# Fitting an antibody Fv to ThiS

The starting design is an antibody Fv with no reliably modelled position on its target, the sulfur carrier protein ThiS from Bacillales. Every structure here is computed, and every outcome is a prediction from those structures rather than a measurement.

Target: MVVVLNGKKVELADDVQNVRALLASYQLQEKIVVVEQNGEIIDRSRYEEAPIMDGDRIEIVHFVGGG

Starting design: VH: QVQLVQSGAEVKKPGSSVKVSCKASGGSYRIYFMHWVRQAPGQGLEYLGYILVVLGKTNYNEKFKGRVTITADKSTSTAYMELSSLRSEDTAVYYCARFIYRFLGEEDFYWGQGTMVTVSS VL: DVVMTQSPLSLPVTLGQPASISCRSSQSLVDSDGDTYLYWFQQRPGQSPRRLIYKASDRDSGVPDRFSGSGSGTDFTLKISRVEAEDVGVYYCMQRLNTPWTFGQGTKLEIK

Predicted structure:
């Protein structure tokens, strides 16, 4: 499937099915990040419950040092 | 390619306020931190604070004792820094700056061109 | 606040020779994720600062490989293997592990 990730179209592997899998595929699972999916902020507790859909718009920002 | 374009130079009197704008262009990213840093003439760099634009969350350097206010307008991709109760020692170039995190192991960092604020009577 | 201390503050260098700038932090800049949040910036005369090095040792895009960063914990070094005329300016280290971000005093590099 294809998503827009930080403003860039990317093709995701078939096993990237949710936000947690997306973060892991970019080795971000150990980072503190802010995730927005289709205009909604996805809290860390919901990463496994947030499915990735074809055409999703996703933004990820690293949150360090209070900002 | 992202560019940060700041508002023009300002001359202010002591006791007044200044509001500097910083517009991000060349990108469509909605989540970011906008940071503000200043540099007095011939001096080093001093951090003012940030805003996390999507949440409106701010953090300020306590040195400024509540004189700094950072805001943002997501619809125009513009952040603002307001400094009140200006003193002559606030004369400085004020910069905005932001990170862009990329998933191919890149992390970009951009500075605005700077805004000279002169405080004199 | 984390105090950042640079040395030297003034660095005259012969063209083509190496240069070394030291930065010390008042506390460790290593986060629980194992990354080191120490940054180096170059400010050429009349320009905005430009990032050279992030996370202590990683070169930013477009930065020549004659620039290198090293160190861990509290002691850090920026090296220029062969100084060129375009390297004139002021160099700052910065920590961003904690807010407020804090900068070293700056090191003015000049060609002698």
């Amino acid at each position: 499937m294809v998503v827009v990730l930080n403003g860039k179209k990317v093709e995701l592997a078939d096993d990237v099915q949710n936000v947690r899998a997306l973060l892991a595929s970019y080795q971000l699972q150990e980072k503190i990040v802010v995730v927005e999916q289709n205009g909604e902020i996805i809290d860390r507790s919901r990463y496994e419950e947030a499915p990735i859909m074809d055409g999703d718009r996703i933004e990820i920002v690293h949150f360090v040092g209070g900002g | 390619q992202v560019q940060l374009v700041q508002s023009g130079a300002e001359v202010k009197k002591p006791g007044s306020s200044v509001k500097v704008s910083c517009k991000a262009s060349g990108g469509s990213y909605r989540i970011y931190f906008m940071h503000w840093v200043r540099q007095a003439p011939g001096q080093g760099l001093e951090y003012l604070g940030y805003i996390l634009v999507v949440l409106g969350k701010t953090n300020y350097n306590e040195k400024f004792k509540g004189r700094v206010t950072i805001t943002a307008d997501k619809s125009t991709s513009t952040a603002y820094m307001e400094l009140s109760s200006l003193r002559s020692e606030d004369t400085a170039v004020y910069y905005c700056a932001r990170f862009i995190y990329r998933f191919l192991g890149e992390e970009d960092f951009y500075w605005g061109q700077g805004t000279m604020v002169t405080v004199s009577s | 606040d984390v105090v950042m201390t640079q040395s030297p503050l003034s660095l005259p260098v012969t063209l083509g020779q190496p240069a070394s700038i030291s930065c010390r932090s008042s506390q460790s800049l290593v986060d629980s994720d194992g990354d080191t949040y120490l940054y180096w910036f170059q400010q050429r005369p009349g320009q905005s600062p430009r990032r050279l090095i992030y996370k202590a040792s990683d070169r930013d895009s477009g930065v020549p490989d004659r620039f290198s960063g090293s160190g861990s914990g509290t002691d850090f070094t920026l090296k220029i293997s062969r100084v060129e005329a375009e390297d004139v300016g002021v160099y700052y280290c910065m920590q961003r592990l904690n807010t407020p971000w804090t900068f070293g005093q700056g090191t003015k590099l000049e060609i002698k």

Binder residues are marked heavy or light, and numbering is sequential along each chain. Each mutant is made from, and compared with, the best design so far.

## Mutant 1

Problem: What follows from heavy Y29→A/F103→V, which removes aromatic rings from CDR-H1 and CDR-H3?

Solution: The mutant ranks about the same, so the starting design stays. Neither version docks reliably, leaving no contacts to interpret.

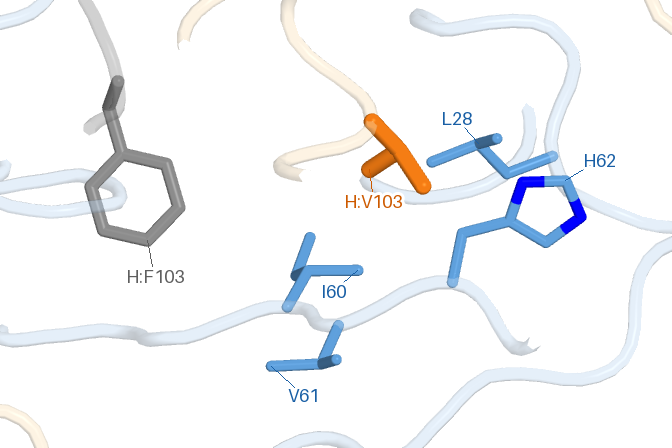
Heavy F103→V near target L28, I60 and H62, with the old binder overlaid on the new pose (old side chain gray, new orange, target blue). These views use one predicted model apiece and draw its polar contacts as dashes; only those that persist from model to model count as bonds in the text.

## Mutant 2

Problem: How does heavy S28→M/Y32→A with light Y37→A, in CDR-H1 and CDR-L1, fare?

Solution: Predicted binding is essentially unchanged, and the edits are dropped. Heavy M28 only grazes target E59, and neither alanine holds a lasting contact.

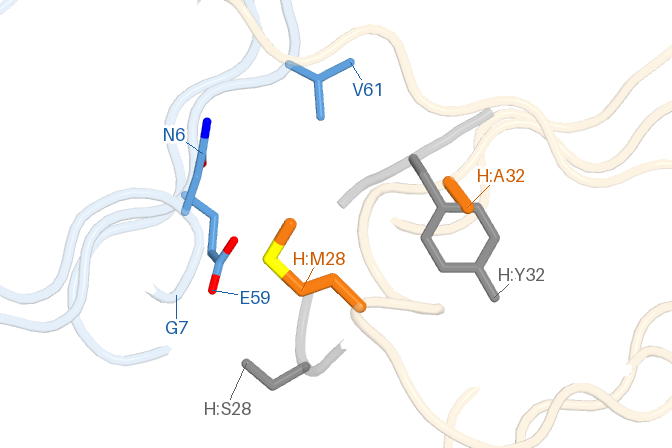
Heavy S28→M/Y32→A near target N6, E59 and V61.

## Mutant 3

Problem: What happens when heavy I31→R/F33→H/Y50→T makes CDR-H1 and CDR-H2 more polar?

Solution: The mutant ranks lower and is discarded. Losing hydrophobic surface may be the cost, but there is no dependable pose to confirm it.

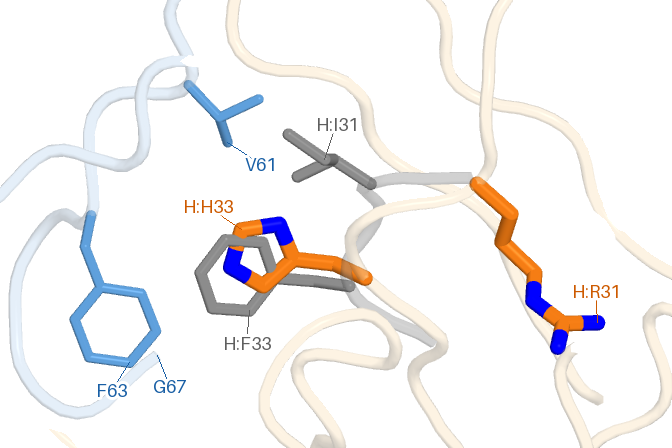
Heavy I31→R/F33→H near target V61, F63 and G67, with the old binder overlaid.

## Mutant 4

Problem: Where does heavy R30→Y/F103→I with light R96→H, spanning CDR-H1, CDR-H3 and CDR-L3, rank?

Solution: It ranks about level with the start, which stays. Heavy I103 nestles against target L5, Y26, L28 and I60, a hydrophobic patch, and its backbone hydrogen-bonds to target N6. Heavy Y30 and light H96 merely brush the target.

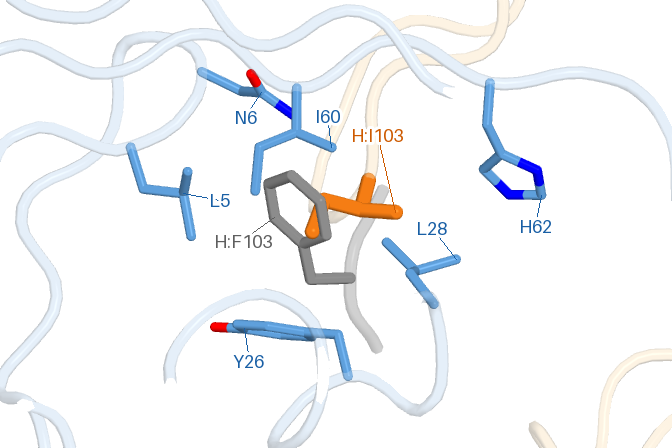
Heavy F103→I among target L5, Y26, L28 and I60.

## Mutant 5

Problem: What does heavy F103→L with light Y37→S do?

Solution: Little change in affinity is expected, and neither edit is kept. Heavy L103 occupies the same patch as isoleucine and pairs its backbone with that of target I60, while light S37 finds no steady partner. Reaching this patch is apparently not enough.

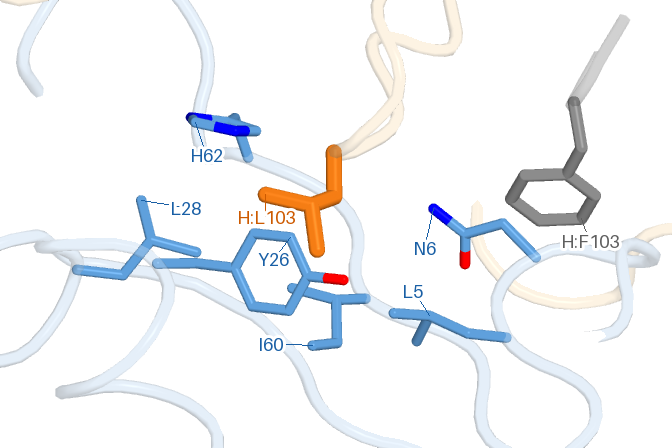
Heavy F103→L among target L5, Y26, L28 and I60, with the old binder overlaid.

## Mutant 6

Problem: Heavy S28→A/L55→W with light D35→Y adds aromatic rings to CDR-H2 and CDR-L1. What is the effect?

Solution: The ranking hardly moves, so the start is retained. The binder's placement remains too uncertain to assign the rings any contacts.

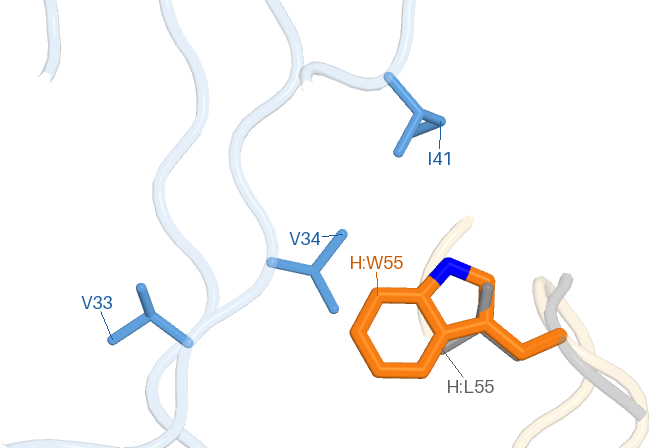
Heavy L55→W near target V33, V34 and I41, with the old binder overlaid.

## Mutant 7

Problem: How does heavy S28→T/R30→Y/Y50→W, adding aromatic surface to CDR-H1 and CDR-H2, compare?

Solution: It is predicted to bind about as well as the start and is set aside. Again, no trustworthy pose emerges.

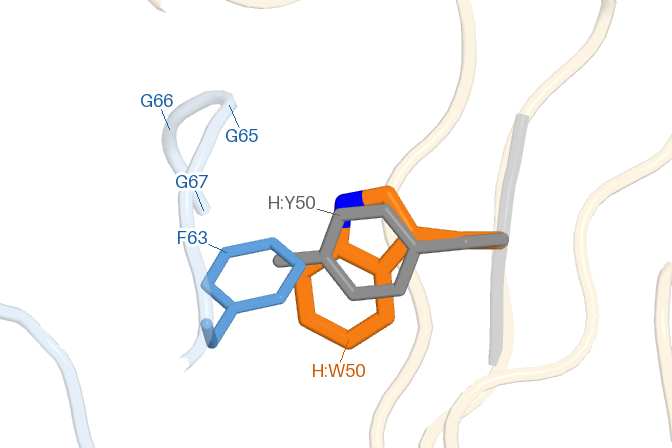
Heavy Y50→W near target F63 and G65 to G67, with the old binder overlaid.

## Mutant 8

Problem: What comes of heavy F33→D/H35→F/L104→I, in CDR-H1 and CDR-H3?

Solution: The rank is similar, and the start stays. Heavy D33 lies against target F63, and heavy I104 against target L5 and Y26, while heavy F35 makes no lasting contact. Isoleucine suits its nonpolar neighbors, whereas aspartate is an unlikely partner for a phenyl ring.

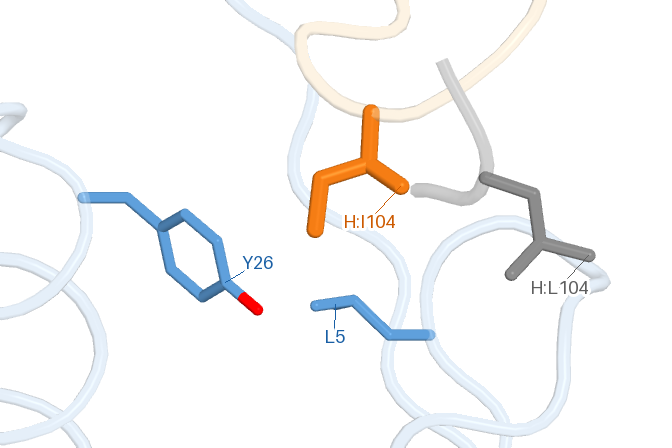
Heavy L104→I beside target L5 and Y26, with the old binder overlaid.

## Mutant 9

Problem: Within CDR-H3, heavy Y101→D/G105→L trades a ring for an acid and a glycine for a leucine. What results?

Solution: The mutant is predicted to bind better and becomes the best design so far. The binder now has a defined pose. Heavy D101 rests on target H62, a strand residue, and their backbones hydrogen-bond, while heavy L105 lies against target K8.

The smaller aspartate may let the loop approach the strand, and leucine may both restrain the loop and cover the lysine's hydrocarbon stem. Neither edit can be credited alone.

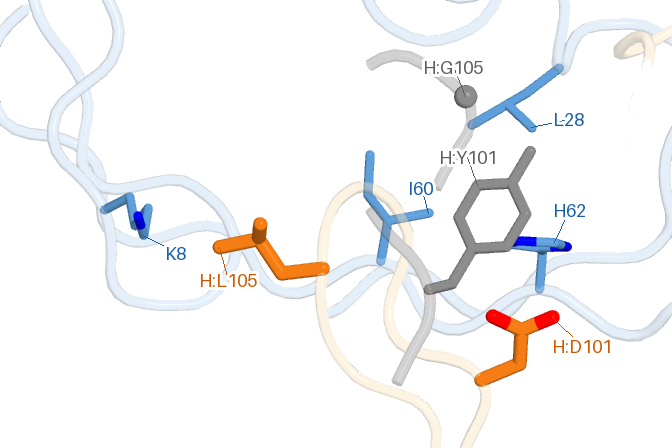
Heavy Y101→D/G105→L near target K8, L28, I60 and H62.

## Mutant 10

Problem: On this new background, what does heavy F103→V with light T99→M do?

Solution: It ranks about the same and is not adopted. Heavy V103 loses the ring's contact with target Y26 but keeps the backbone hydrogen bonds to target N6 and I60, which may matter more than side-chain size. In CDR-L3, light M99 touches target G65 just as threonine does.

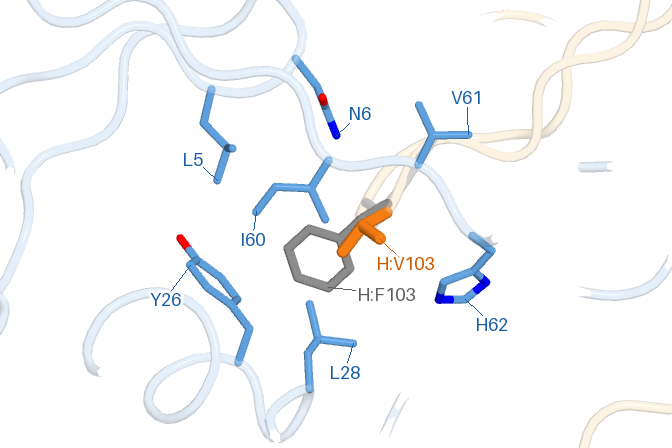
Heavy F103→V near target N6, Y26, L28, I60 and H62.

## Mutant 11

Problem: How does heavy Y50→L/L55→V with light D31→A, shrinking side chains in CDR-H2 and CDR-L1, fare?

Solution: The edits are expected to reduce affinity and are dropped. Beforehand, light D31 forms a salt bridge with target K31, while heavy Y50 and L55 only skim the target. Afterward, the pose is uncertain. Removing the acid is a plausible cause, though the heavy edits may contribute.

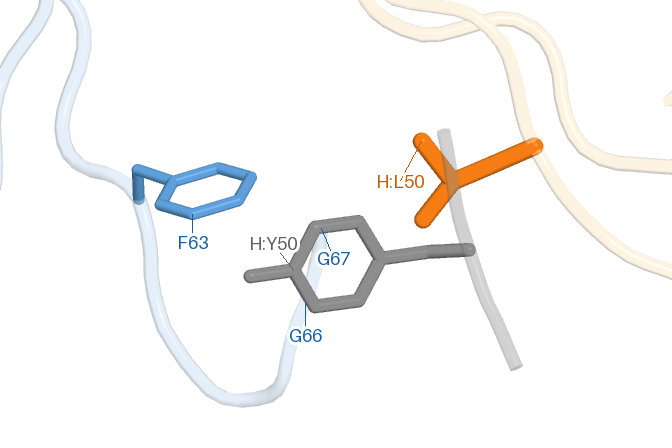
Heavy Y50→L near target F63, G66 and G67.

## Mutant 12

Problem: What follows from heavy I31→F in CDR-H1 with light D33→K in CDR-L1?

Solution: The mutant ranks lower, loses its reliable pose and is discarded. Heavy I31 fits against target V34, I41 and V61, where a ring may be too bulky. Light D33 makes a salt bridge with target K31, so lysine there probably turns attraction into repulsion.

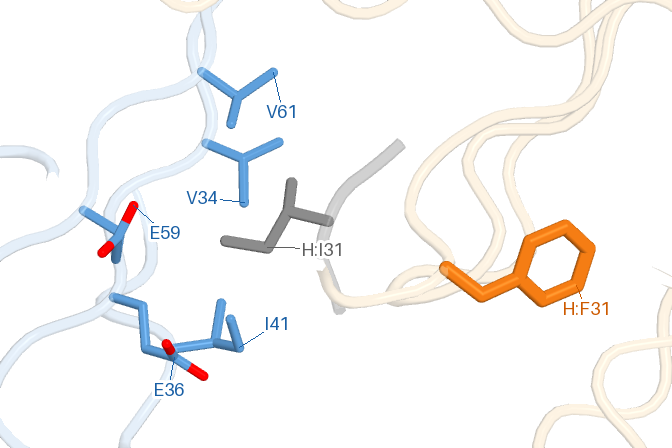
Heavy I31→F near target V34, I41 and V61, with the mutant overlaid on the earlier pose.

## Mutant 13

Problem: Heavy F99→T/F103→V with light R96→A trims CDR-H3 and CDR-L3. Where does it rank?

Solution: It ranks far higher, and all three edits are carried forward. Heavy T99 meets target V64, whereas the phenylalanine has no stable contact. Light R96 only grazes target V64 and G65, but its alanine replacement forms a backbone hydrogen bond with target G66. Heavy V103 keeps its backbone bonds.

Elsewhere, heavy F33 gains target I32 and H62, and heavy H35 gains target F63, although heavy I31 loses target I41 and light Y37 loses target V64. Removing bulk may let the target's C-terminal tail settle between the chains. Since the valine edit brings no gain in mutant 10, the other two are likelier contributors, though neither is isolated.

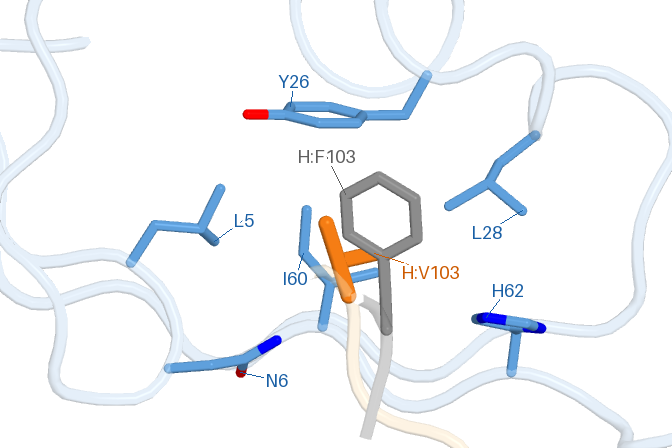
Heavy F103→V near target N6, Y26 and I60.

## Mutant 14

Problem: Heavy S28→T/V54→I/D108→E adds one carbon to each heavy CDR. What is the effect?

Solution: The edits are expected to enhance affinity, making this the best design so far. Heavy I54 contacts target V34 and I41, as valine does, and may cover that hydrophobic surface more fully. Heavy positions 28 and 108 have no steady target partner before or after, so the contacts leave the cause open.

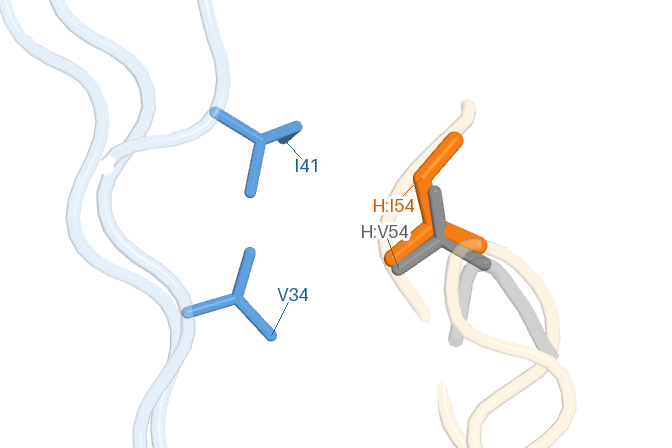
Heavy V54→I beside target V34 and I41.

## Mutant 15

Problem: What happens when heavy Y29→V/E107→I places branched hydrophobic residues in CDR-H1 and CDR-H3?

Solution: Predicted binding stays about level, and the edits are not kept. Heavy V29 gives up tyrosine's hydrogen bond to target E59 and its contact with target V61. Heavy I107 rests on target V64, which glutamate scarcely reaches, but light Y39 stops packing there. Heavy L104 also picks up target Y26, so gains and losses may cancel.

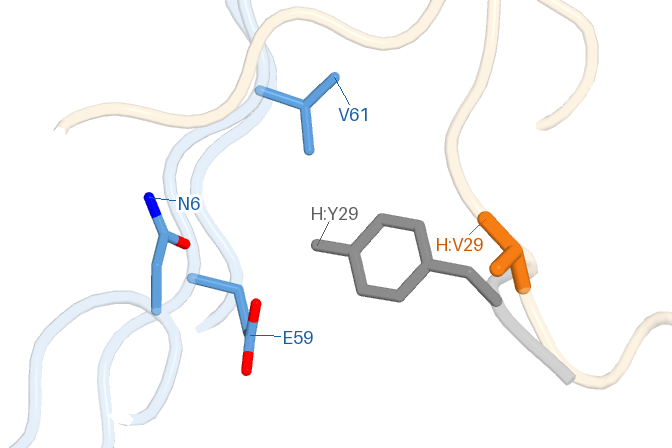
Heavy Y29→V near target N6, E59 and V61.

## Mutant 16

Problem: How does heavy L52→Y/D101→H with light L97→H, putting rings into CDR-H2, CDR-H3 and CDR-L3, compare?

Solution: It is predicted to bind worse and is set aside. Heavy Y52 extends leucine's contact with target V34 to target I32 and V33, adding hydrogen bonds to the target backbone. Heavy H101 keeps its bonds to target H62 but loses target V64, and light position 97 stays peripheral.

Meanwhile, heavy R102 loses target V61, light D31 loses target G67, and light Y37 loses target G66. The new contacts may come at the price of a poorly seated tail.

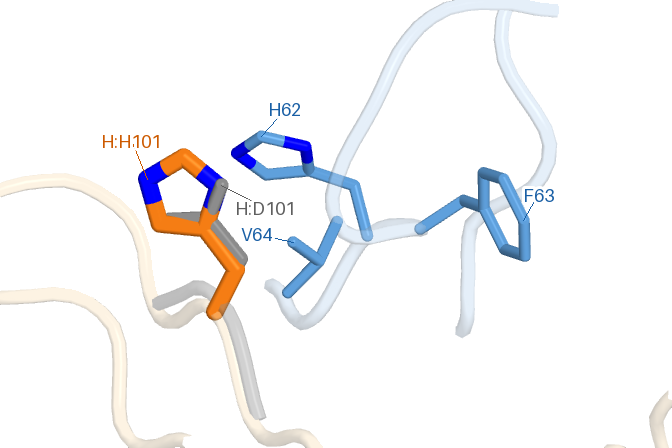
Heavy D101→H beside target H62, F63 and V64.

## Mutant 17

Problem: What comes of heavy L52→S in CDR-H2 with light Y39→E in CDR-L1?

Solution: The mutant ranks far lower and is discarded. Heavy S52 hardly reaches target V34, which leucine covers. Light E39 loses tyrosine's hydrogen bond to the backbone of target V64 and most of its contact there. Both valines are left with smaller, more polar partners, probably explaining the drop, though each edit's share is unknown.

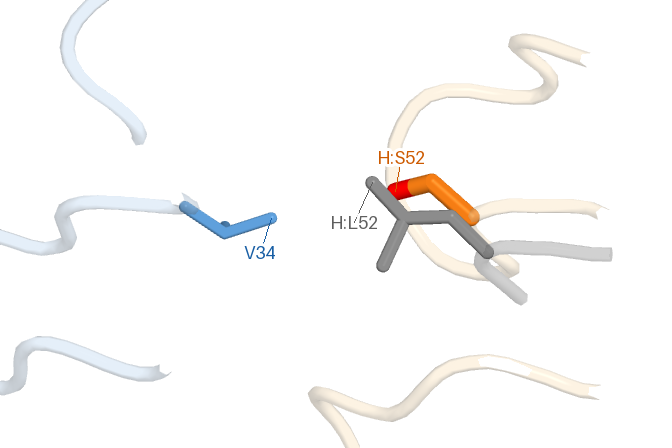
Heavy L52→S beside target V34.

## Mutant 18

Problem: What does heavy L105→W/E107→F, adding aromatic rings to CDR-H3, do?

Solution: It is expected to reduce affinity sharply and is not adopted. Heavy W105 keeps target K8 but loses target N6, while heavy F107 presses on target V64. Light L97 gains a backbone bond with target G66, yet light D31 and Y37 lose the same tail contacts as in mutant 16. Isoleucine at heavy 107 is tolerated in mutant 15, so the trouble may be bulk rather than lost charge.

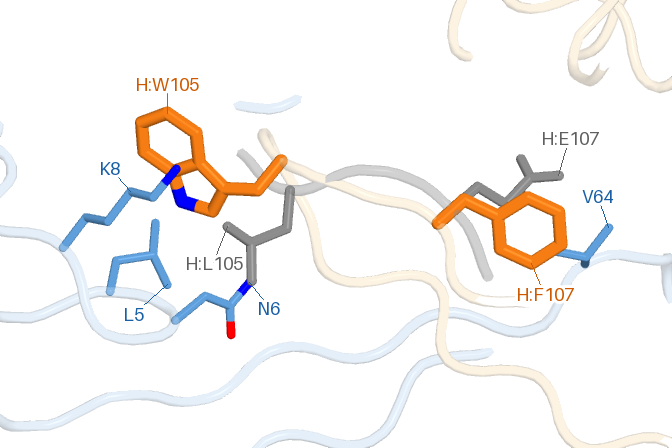
Heavy L105→W/E107→F near target L5, N6, K8 and V64.

## What ThiS wants from a binder

The overall best is mutant 14, carrying heavy S28→T/V54→I/F99→T/Y101→D/F103→V/G105→L/D108→E and light R96→A. It ranks far higher than the start, and its interface is modelled with moderate confidence.

Final design: VH: QVQLVQSGAEVKKPGSSVKVSCKASGGTYRIYFMHWVRQAPGQGLEYLGYILVILGKTNYNEKFKGRVTITADKSTSTAYMELSSLRSEDTAVYYCARTIDRVLLEEEFYWGQGTMVTVSS VL: DVVMTQSPLSLPVTLGQPASISCRSSQSLVDSDGDTYLYWFQQRPGQSPRRLIYKASDRDSGVPDRFSGSGSGTDFTLKISRVEAEDVGVYYCMQALNTPWTFGQGTKLEIK

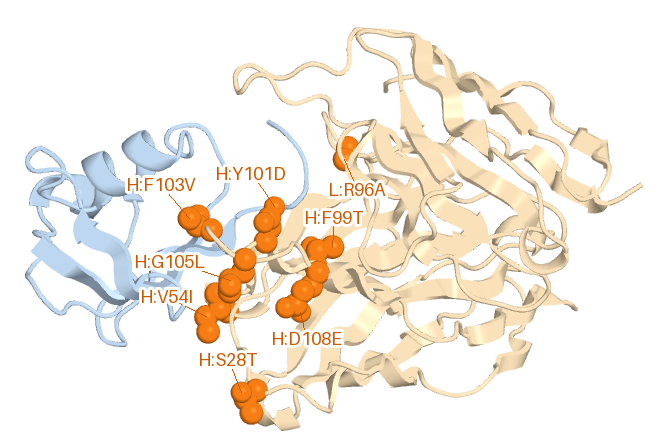
The final complex, with the target pale blue, the binder pale orange and side chains that differ from the start as orange spheres.

The predictions favor a CDR-H3 that pairs its backbone with the target strand at I60 and H62. Compact aspartate suits heavy 101, heavy 103 accepts several hydrophobic residues, and leucines at heavy 104 and 105 cover target L5, N6 and K8. Nearby, they favor aliphatic side chains at heavy 31, 52 and 54 over the patch formed by target V34, I41 and V61.

They also favor room for the target's tail, F63 to G67, with small residues at heavy 99 and light 96. The rings of heavy F33, H35 and Y50 and light W101 surround target F63, light Y39 holds target V64, and the acids at light 31 and 33 pair with target K31.

Because the edits come in groups, these preferences remain inferences. The predictions argue against removing or reversing those acids, placing small polar or charged residues at heavy 52 and light 39, and crowding CDR-H3 with large rings, even when the rings add contacts of their own.